# A nanobody against a helical surface of a Mos1 transposase HTH protein

A helical surface that mixes greasy and charged side chains poses an awkward problem: a binder has to cover the nonpolar groups without leaving the charges beside them stripped of water and unpaired. The site on the Mos1 transposase HTH domain-containing protein of Parelaphostrongylus tenuis was of this kind, with leucine, valine, alanine and tryptophan lying among glutamate and arginine. All structures and binding outcomes described here were predicted by computation, and none was measured in an experiment.

Target sequence: MELNREQKRLLMISEYKVGTNAADTVRRINEAWDEGTVGKTAVYDNFKEFKAGNERYRFRRRLL

Starting nanobody (VHH): QVQLQESGGGLVQAGDSLRLSCTTSGSTAIIFAVGWFRQAPGEEREFGASISRKGSTNYADSVKGRFTISRDNAKNTVYLQMNSLKAEDTAVYYCAASVTSSTYSADDYAYWGQGTQVTVSS

Folding the sequences together gives this model.
Amino acid sequence: MELNREQKRLLMISEYKVGTNAADTVRRINEAWDEGTVGKTAVYDNFKEFKAGNERYRFRRRLL
Amino acid sequence: QVQLQESGGGLVQAGDSLRLSCTTSGSTAIIFAVGWFRQAPGEEREFGASISRKGSTNYADSVKGRFTISRDNAKNTVYLQMNSLKAEDTAVYYCAASVTSSTYSADDYAYWGQGTQVTVSS
């Protein structure tokens, strides 16, 4: 069953939230679905975006 | 959105076997793994077993050797075969679906069923 772009992004952000690094995310998703399900560049770019947003989110969580 | 429905719970005697079923529906393509958890009254949910898309399984030490998790992809169903049941296995059993490779903690699972009661009498 083929994943669409939104579903792939959901998988990436979900791995990010549980602490999986980008390299392991590429490997684990492609092993669990099919080789080539997510590209290395796409995962690294998404993780960079998630990290930037997480720095703002982490600041708010410290105030709680 | 993923929905899960447990079935197969009931009252059995110690030493008996019971098979639970977990049927998944909705956006099932995003499921990384299905897990079974259990919760006795007054306790937190406890990991029992999980199975990944590729069939890799993990078991808590308390059930290893007695419980077997398996799946039938054609039916979107995951099974928990529970053998040699003991009174301490009495709990509500929940199935849950994760969209991540981290599958041991209840917090790793995004979607949950409503639970099915298993009661083991002596």

Residues are numbered sequentially along each chain, without an antibody numbering scheme. Each variant was made from the template, meaning the best design up to that point, and ranked against it.

At the start, Ala29 in the binder's CDR1 lay against target Met1 and made a backbone hydrogen bond to target Trp33. Binder Ile30 met target Gln7, and binder Phe32 covered target Arg28, Ala32 and Trp33. From CDR2, Arg53 and Lys54 converged on target Ala32. In CDR3, Thr100 rested on target Ser14 and Val18, while Ser101 hydrogen-bonded to target Glu15 and Arg28.

## CDR1 and its neighbouring loops

The first variant combined Ala29Gly with Phe32Thr and ranked worse than the starting design. Gly29 lost the contact with target Met1 and the bond to Trp33, only grazing Leu3, Gln7 and Trp33. Thr32 still reached target Trp33, but no longer Arg28 or Ala32. The nanobody shifted, bringing its Ile30 and Val99 onto target Leu11. A more flexible loop or the loss of the aromatic ring could each have been responsible.

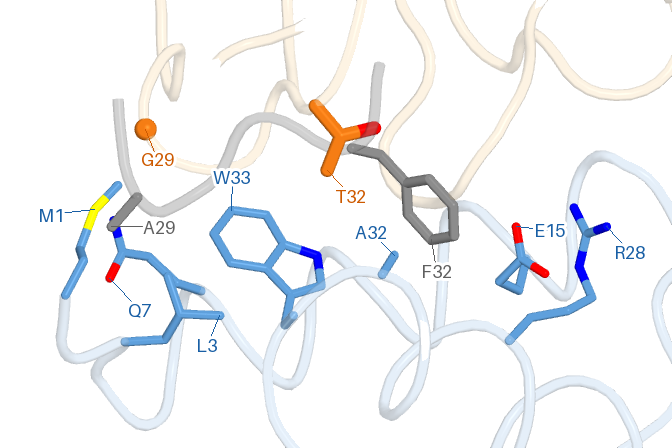
Ala29Gly and Phe32Thr, with old side chains in gray, new ones in orange, and target residues including Met1, Arg28, Ala32 and Trp33 in blue. Throughout, dashed lines are the polar contacts of just the one model drawn; the description keeps to bonds found in a majority of the models.

Together, Ile30Leu, Lys54Glu and Val99Thr ranked far worse. In the template, Ile30 had leaned on target Gln7, Lys54 had leaned on target Ala32, and Val99 had skimmed target Leu11, Ser14 and Glu15. The variant could not be placed reliably on the target, so the effects of altered branching, reversed charge and an added hydroxyl could not be separated.

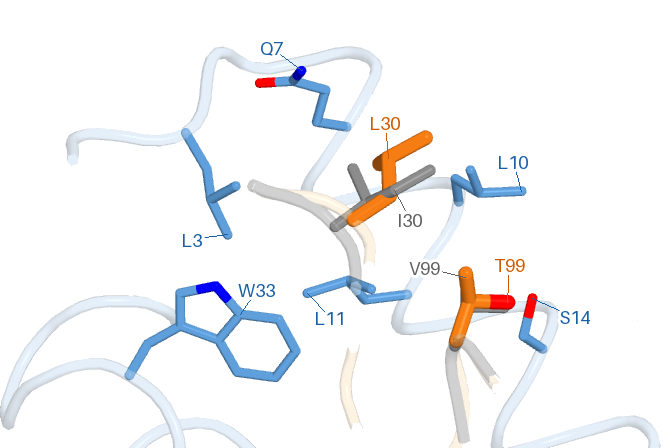
Ile30Leu and Val99Thr laid onto the template's pose, near target Gln7, Leu10, Leu11 and Ser14.

Ala29Met, made alone, ranked worse. Alanine had fitted its methyl group against target Met1 while bonding through the backbone to target Trp33, and with methionine the predicted placement became uncertain. A backbone bond requires a close approach, which probably left little room for a long side chain.

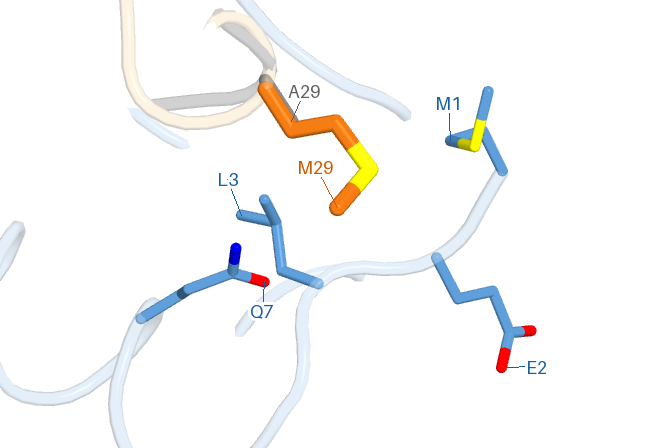
Ala29Met beside target Met1, Glu2, Leu3 and Gln7.

## CDR3 and the loops around it

Asp108Tyr left the ranking about the same, and the starting design remained the template. The aspartate in CDR3 had only brushed target Val18, whereas the tyrosine packed against it. A ring is a more natural partner for valine than a carboxylate is, but the added contact brought no clear benefit.

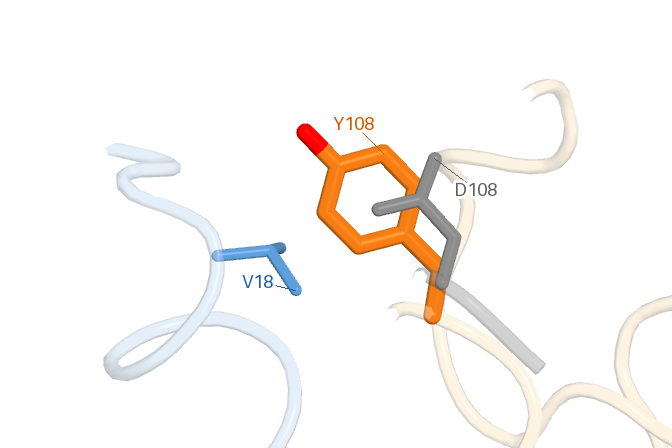
Asp108Tyr next to target Val18.

A variant carrying Ile30Asp, Arg53Met and Ser101Gln ranked far worse and yielded no dependable complex. Ser101 had bonded to target Glu15 through both backbone and side chain, and also to target Arg28, an arrangement that the longer glutamine may have been unable to reproduce. However, the variant also put a charge where Ile30 had met target Gln7 and removed the arginine that bonded to the backbone of target Ala32, so the cause stayed open.

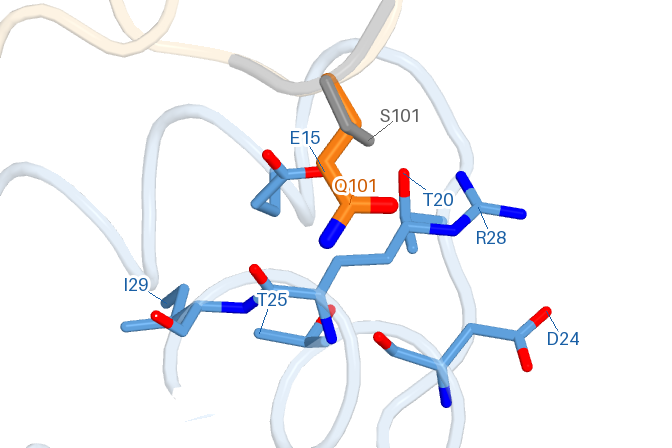
Ser101Gln superimposed on the template's pose, with target residues including Glu15, Thr20 and Arg28.

The substitutions Ile31Leu, Thr100Leu and Ser101Thr also ranked far worse. Binder Ile31 had made only glancing contact with target Trp33, but Thr100 had sat on target Ser14 and Val18, and Ser101 had bridged target Glu15 and Arg28. Extra bulk at these adjacent CDR3 positions may have spoiled the fit, though there was no trustworthy pose in which to check this.

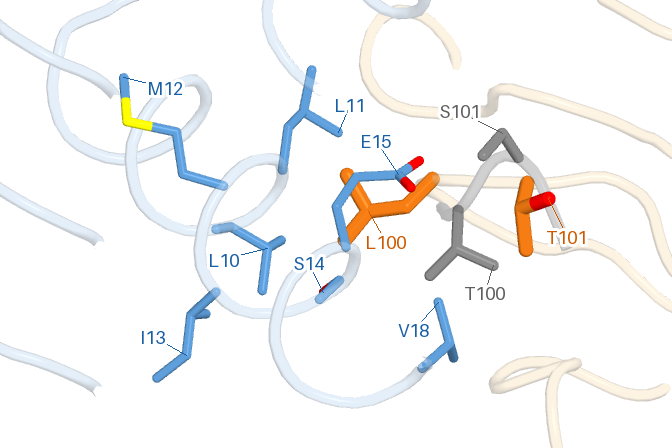
Thr100Leu and Ser101Thr laid onto the template's pose, along target Leu11, Ser14, Glu15 and Val18.

With Ile30Val, Lys54Glu and Ser101Gly, the design ranked far worse and its position on the target was unresolved. Glycine removed the hydroxyl that had served target Glu15 and Arg28, valine shortened the side chain facing target Gln7, and glutamate replaced the lysine on target Ala32. Losing the serine's hydrogen bonds was a plausible cause, but it was not tested alone.

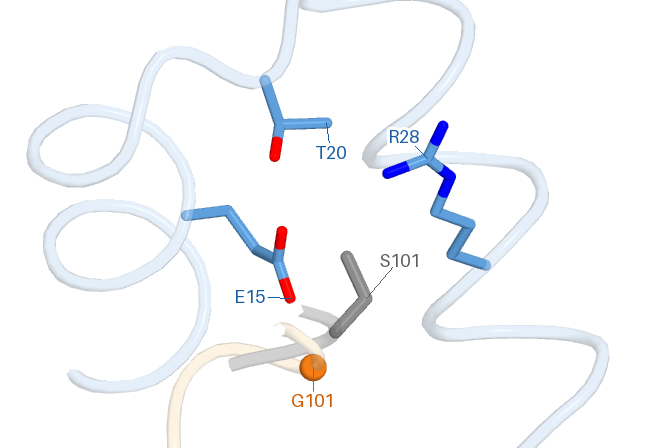
Ser101Gly overlaid on the template's pose, with target Glu15, Thr20 and Arg28.

## Contacts toward the target's N-terminus

Ala29Phe ranked far worse than the template. The alanine's contacts with target Met1 and Trp33 gave way to a complex that could not be modelled with confidence. Taken with the methionine result, this suggested a tight space in which a rigid ring was even harder to accommodate than a flexible chain.

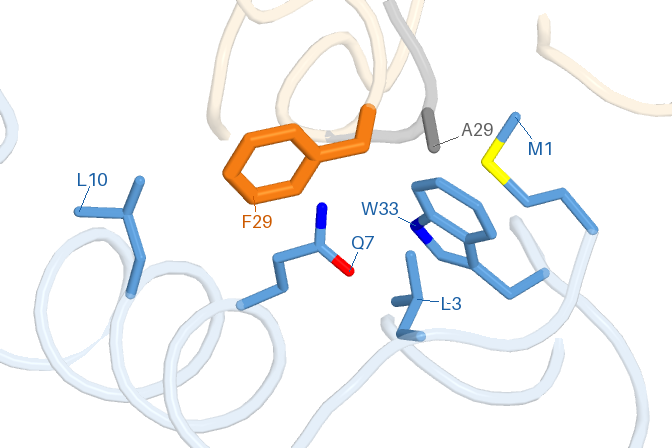
Ala29Phe among target Met1, Leu3, Gln7, Leu10 and Trp33.

Pairing Arg53Asn with Val99Glu gave a far worse ranking and no reliable pose. Arg53 had stretched over target Ala32 and Trp33 and bonded to the Ala32 backbone, a reach that asparagine probably lacked. Glutamate, meanwhile, brought a charge to where Val99 had lightly touched target Leu11, Ser14 and the like-charged Glu15. Either change could have been costly.

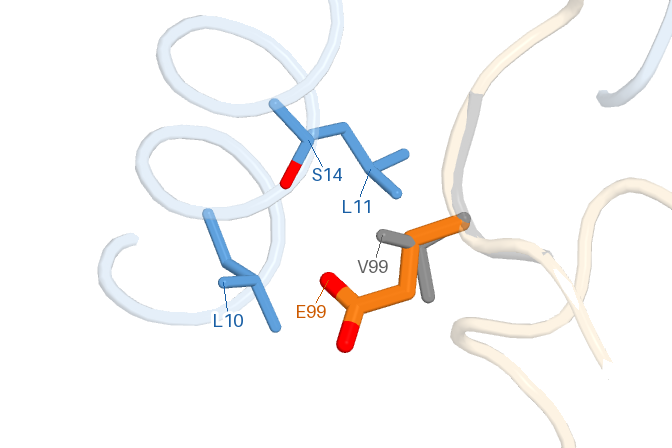
Val99Glu laid onto the template's pose, facing target Leu10, Leu11 and Ser14.

Ile30Phe, Arg53Pro and Ser102Met ranked far worse as a set, again leaving the starting design in place. Larger side chains replaced Ile30, on target Gln7, and Ser102, at the fringe of target Val18. Proline removed the arginine side chain that had covered target Ala32 and Trp33, and may also have distorted CDR2. No convincing placement emerged to distinguish these effects.

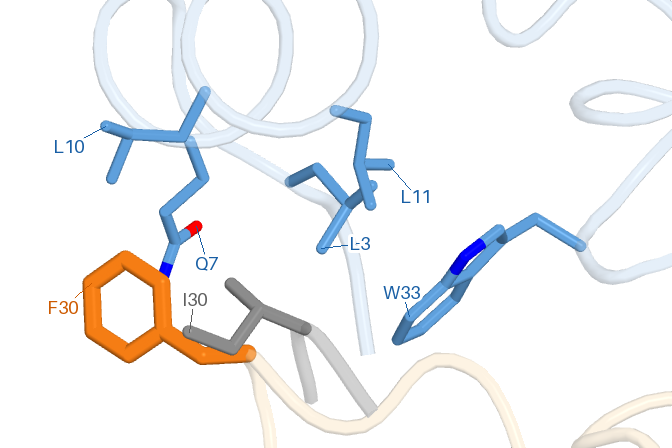
Ile30Phe with target Leu3, Gln7, Leu10, Leu11 and Trp33.

## CDR2 and CDR3 around target Arg28 and Ala32

Lys54Asp ranked far better and became the template. The lysine had rested on target Ala32, yet the aspartate made no persistent contact at all. Instead the nanobody shifted, so that its Ile30 and Val99 settled on target Leu11, with Val99 also on target Ser14. Binder Asp108 formed a salt bridge with target Arg28 in this pose. In exchange, binder Ala29 lost its bond to target Trp33, Phe32 left target Arg28, and Arg53 stopped packing against target Ala32. The gain therefore seemed to come from the new seating as a whole.

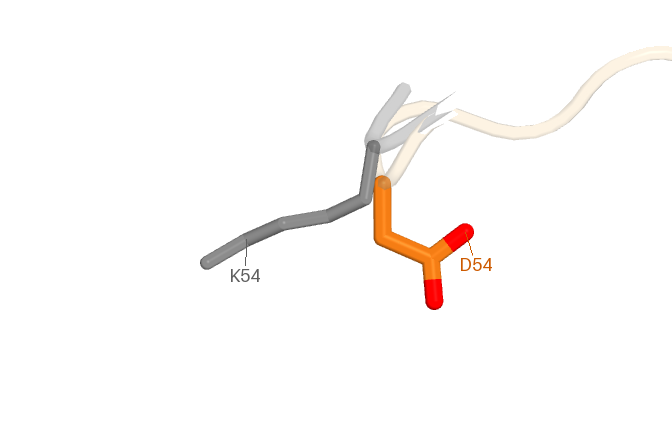
Lys54Asp, with the previous binder laid onto the new pose and no target residue close enough to draw.

On this template, Thr100Ser ranked far worse. After the shift, Thr100 had been nestled against target Glu15, Arg28 and Ile29, with a hydrogen bond to Arg28. Serine kept the hydroxyl and lacked only a methyl group, yet the placement became unreliable. In this pose the methyl probably supplied packing or held the hydroxyl in position.

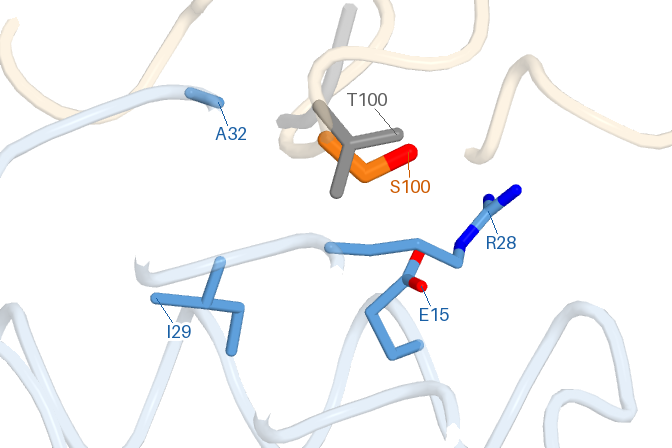
Thr100Ser superimposed on the template's pose, with target Glu15, Arg28, Ile29 and Ala32.

Thr100Gln likewise ranked far worse, with no well-defined complex. Glutamine could in principle have bonded to target Arg28, but its polar group lies farther from the backbone. Since both a smaller and a longer polar residue fared badly, the niche formed by target Glu15, Arg28 and Ile29 appeared to suit threonine's compact, branched shape.

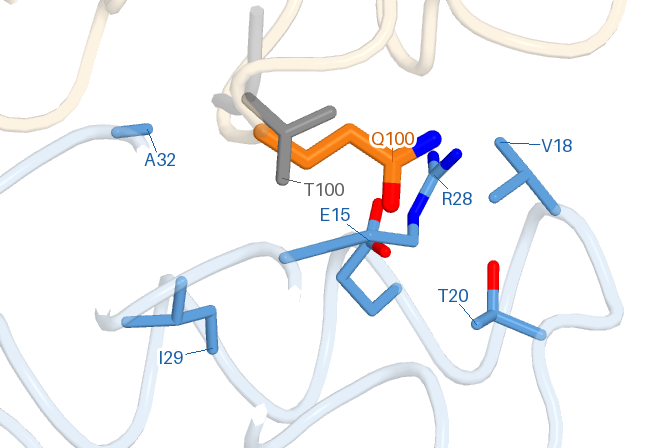
Thr100Gln laid onto the template's pose, among target residues including Glu15, Val18, Arg28 and Ile29.

Asp54Lys with Asp108Asn ranked about level with the template and was not carried forward. The restored lysine lay on target Ala32 and bonded to the backbone of target Glu31 and Trp33. Asn108 gave up the salt bridge to target Arg28 and rested on target Val18. Several original contacts returned as the pose moved, including the bonds from binder Ala29 and Arg53, while Ile30 and Val99 lost their packing against target Leu11. Gains and losses apparently cancelled.

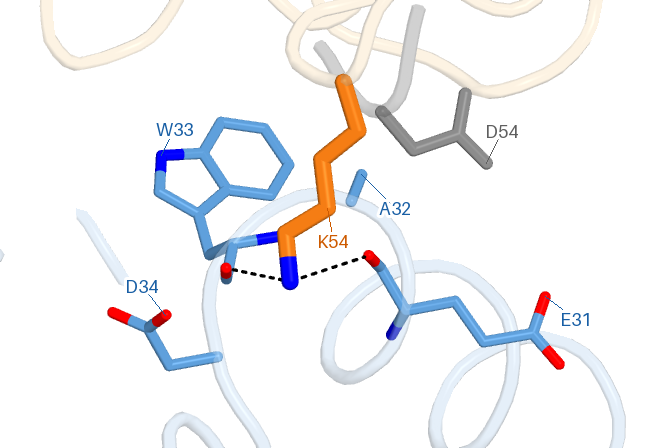
Asp54Lys, with the previous binder laid onto the new pose, beside target Glu31, Ala32, Trp33 and Asp34.

The combination of Asp54Lys, Thr100Ser and Asp108Asn ranked better and was adopted as the template. Lys54 packed against target Glu31 and Ala32 and bonded to the Glu31 backbone. Ser100 lay on target Ser14, Glu15 and Val18, away from threonine's niche by Arg28, and Asn108 again traded the salt bridge for target Val18. The shift restored the bonds from binder Ala29 to target Trp33 and from binder Arg53 to target Ala32, although binder Val99 and Ser102 lost hydrogen bonds.

Only Thr100Ser distinguished this variant from the preceding one. The substitution that had been so damaging alongside Asp54 and Asp108 thus helped alongside Lys54 and Asn108, probably because position 100 faced a different patch of the target.

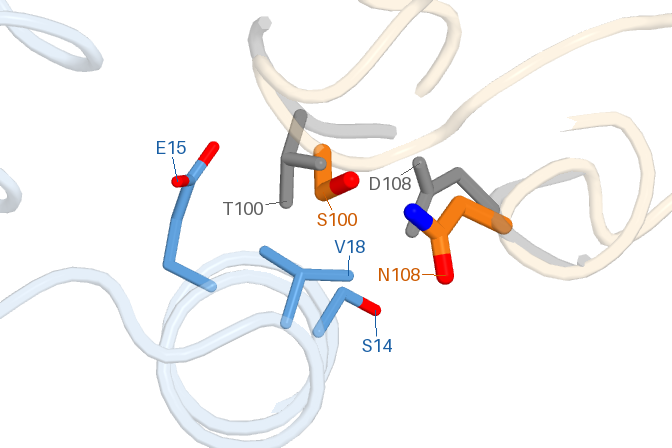
Thr100Ser and Asp108Asn, with the previous binder laid onto the new pose, near target Ser14, Glu15 and Val18.

Lys54Tyr ranked worse than this template. Tyrosine made only slight contact with target Ala32 and Trp33 and lost the lysine's bond to the backbone of target Glu31. The pose changed too, bringing binder Val99 onto target Glu15 but breaking the bonds from binder Ala29 and Arg53. Lysine's flexible, positively charged tip suits the exposed carbonyls at a helix end, and it probably helped to hold this particular seating.

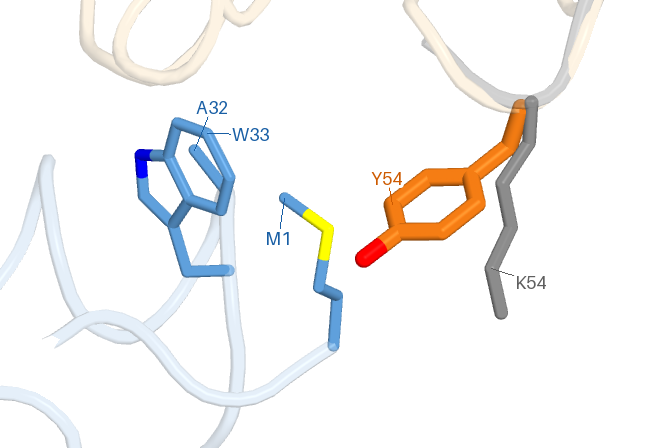
Lys54Tyr, with the previous binder laid onto the new pose, alongside target Met1, Ala32 and Trp33.

## The centre of the interface and the outer part of CDR3

A far worse ranking followed from Phe32Ile with Ser100Asn. Binder Phe32 had spanned target Arg28, Ala32 and Trp33, and Ser100 had fitted against target Ser14, Glu15 and Val18. Isoleucine lacks the ring's broad face and asparagine needs more room than serine, but without a credible pose neither could be singled out.

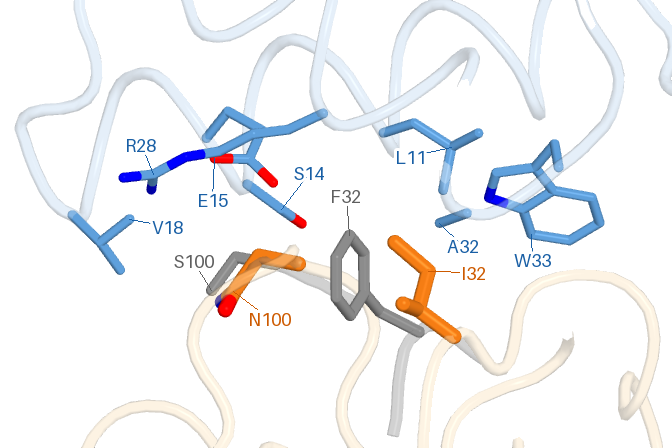
Phe32Ile and Ser100Asn with target residues including Ser14, Glu15, Val18, Arg28 and Trp33.

Thr103Ile with Ser105Arg ranked better, and both were kept. Neither CDR3 position held a steady contact with the target before or after, so the contacts did not explain the improvement. An indirect effect on loop shape or overall charge was possible.

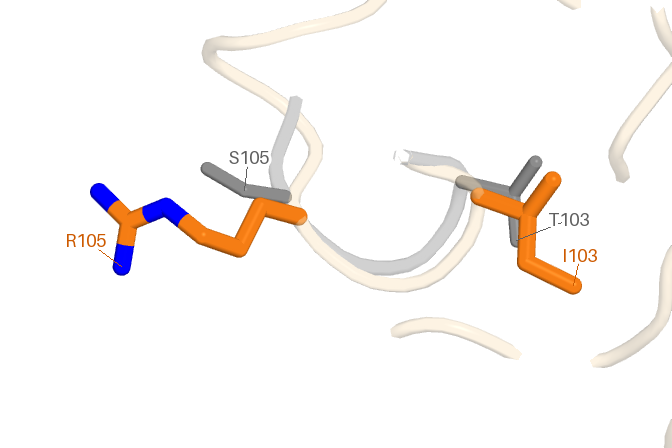
Thr103Ile and Ser105Arg, with no target residue near enough to be drawn.

## The interface as a whole

That last variant was the best design, ranking far better than the start, and its interface was predicted with confidence. It carried Thr100Ser, Thr103Ile, Ser105Arg and Asp108Asn, with position 54 back at its original lysine.

Final nanobody: QVQLQESGGGLVQAGDSLRLSCTTSGSTAIIFAVGWFRQAPGEEREFGASISRKGSTNYADSVKGRFTISRDNAKNTVYLQMNSLKAEDTAVYYCAASVSSSIYRADNYAYWGQGTQVTVSS

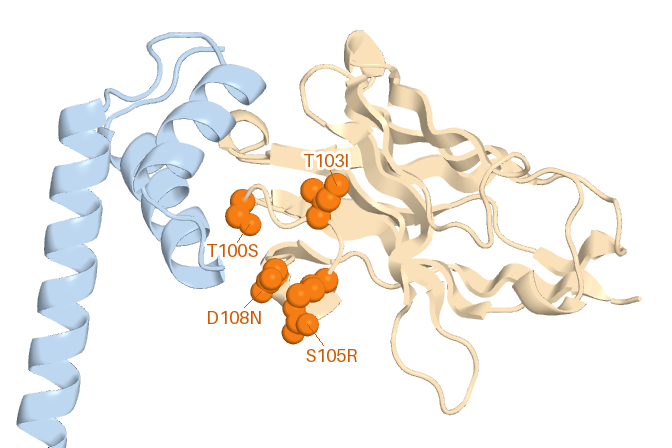
The final complex, with the target in pale blue, the binder in pale orange and the side chains that differ from the start as orange spheres.

The predictions favored a binder that laid nonpolar side chains on the target's helices and placed hydrogen bonds around them. Binder Ile30 and Val99 covered target Leu10 and Leu11, and the ring of binder Phe32 covered target Ala32 and Trp33. A small alanine at binder position 29 fitted by target Met1, while the long, basic Arg53 and Lys54 reached the target backbone from Glu31 to Trp33. In CDR3, small polar residues suited the final pose: Ser100 against target Ser14, Glu15 and Val18, Ser101 bonded to target Glu15 and Arg28, and Ser102 and Asn108 beside target Val18.

The predictions disfavored bulk at binder position 29, tyrosine at 54 and anything larger than threonine among the residues tried at 100. Every variant that replaced binder Ile30, Phe32, Arg53, Val99 or Ser101 also ranked worse or far worse, though always with other substitutions present. Some preferences depended on the pose: threonine at 100 was favored with Asp54 and Asp108, and serine with Lys54 and Asn108, so these positions are best chosen together.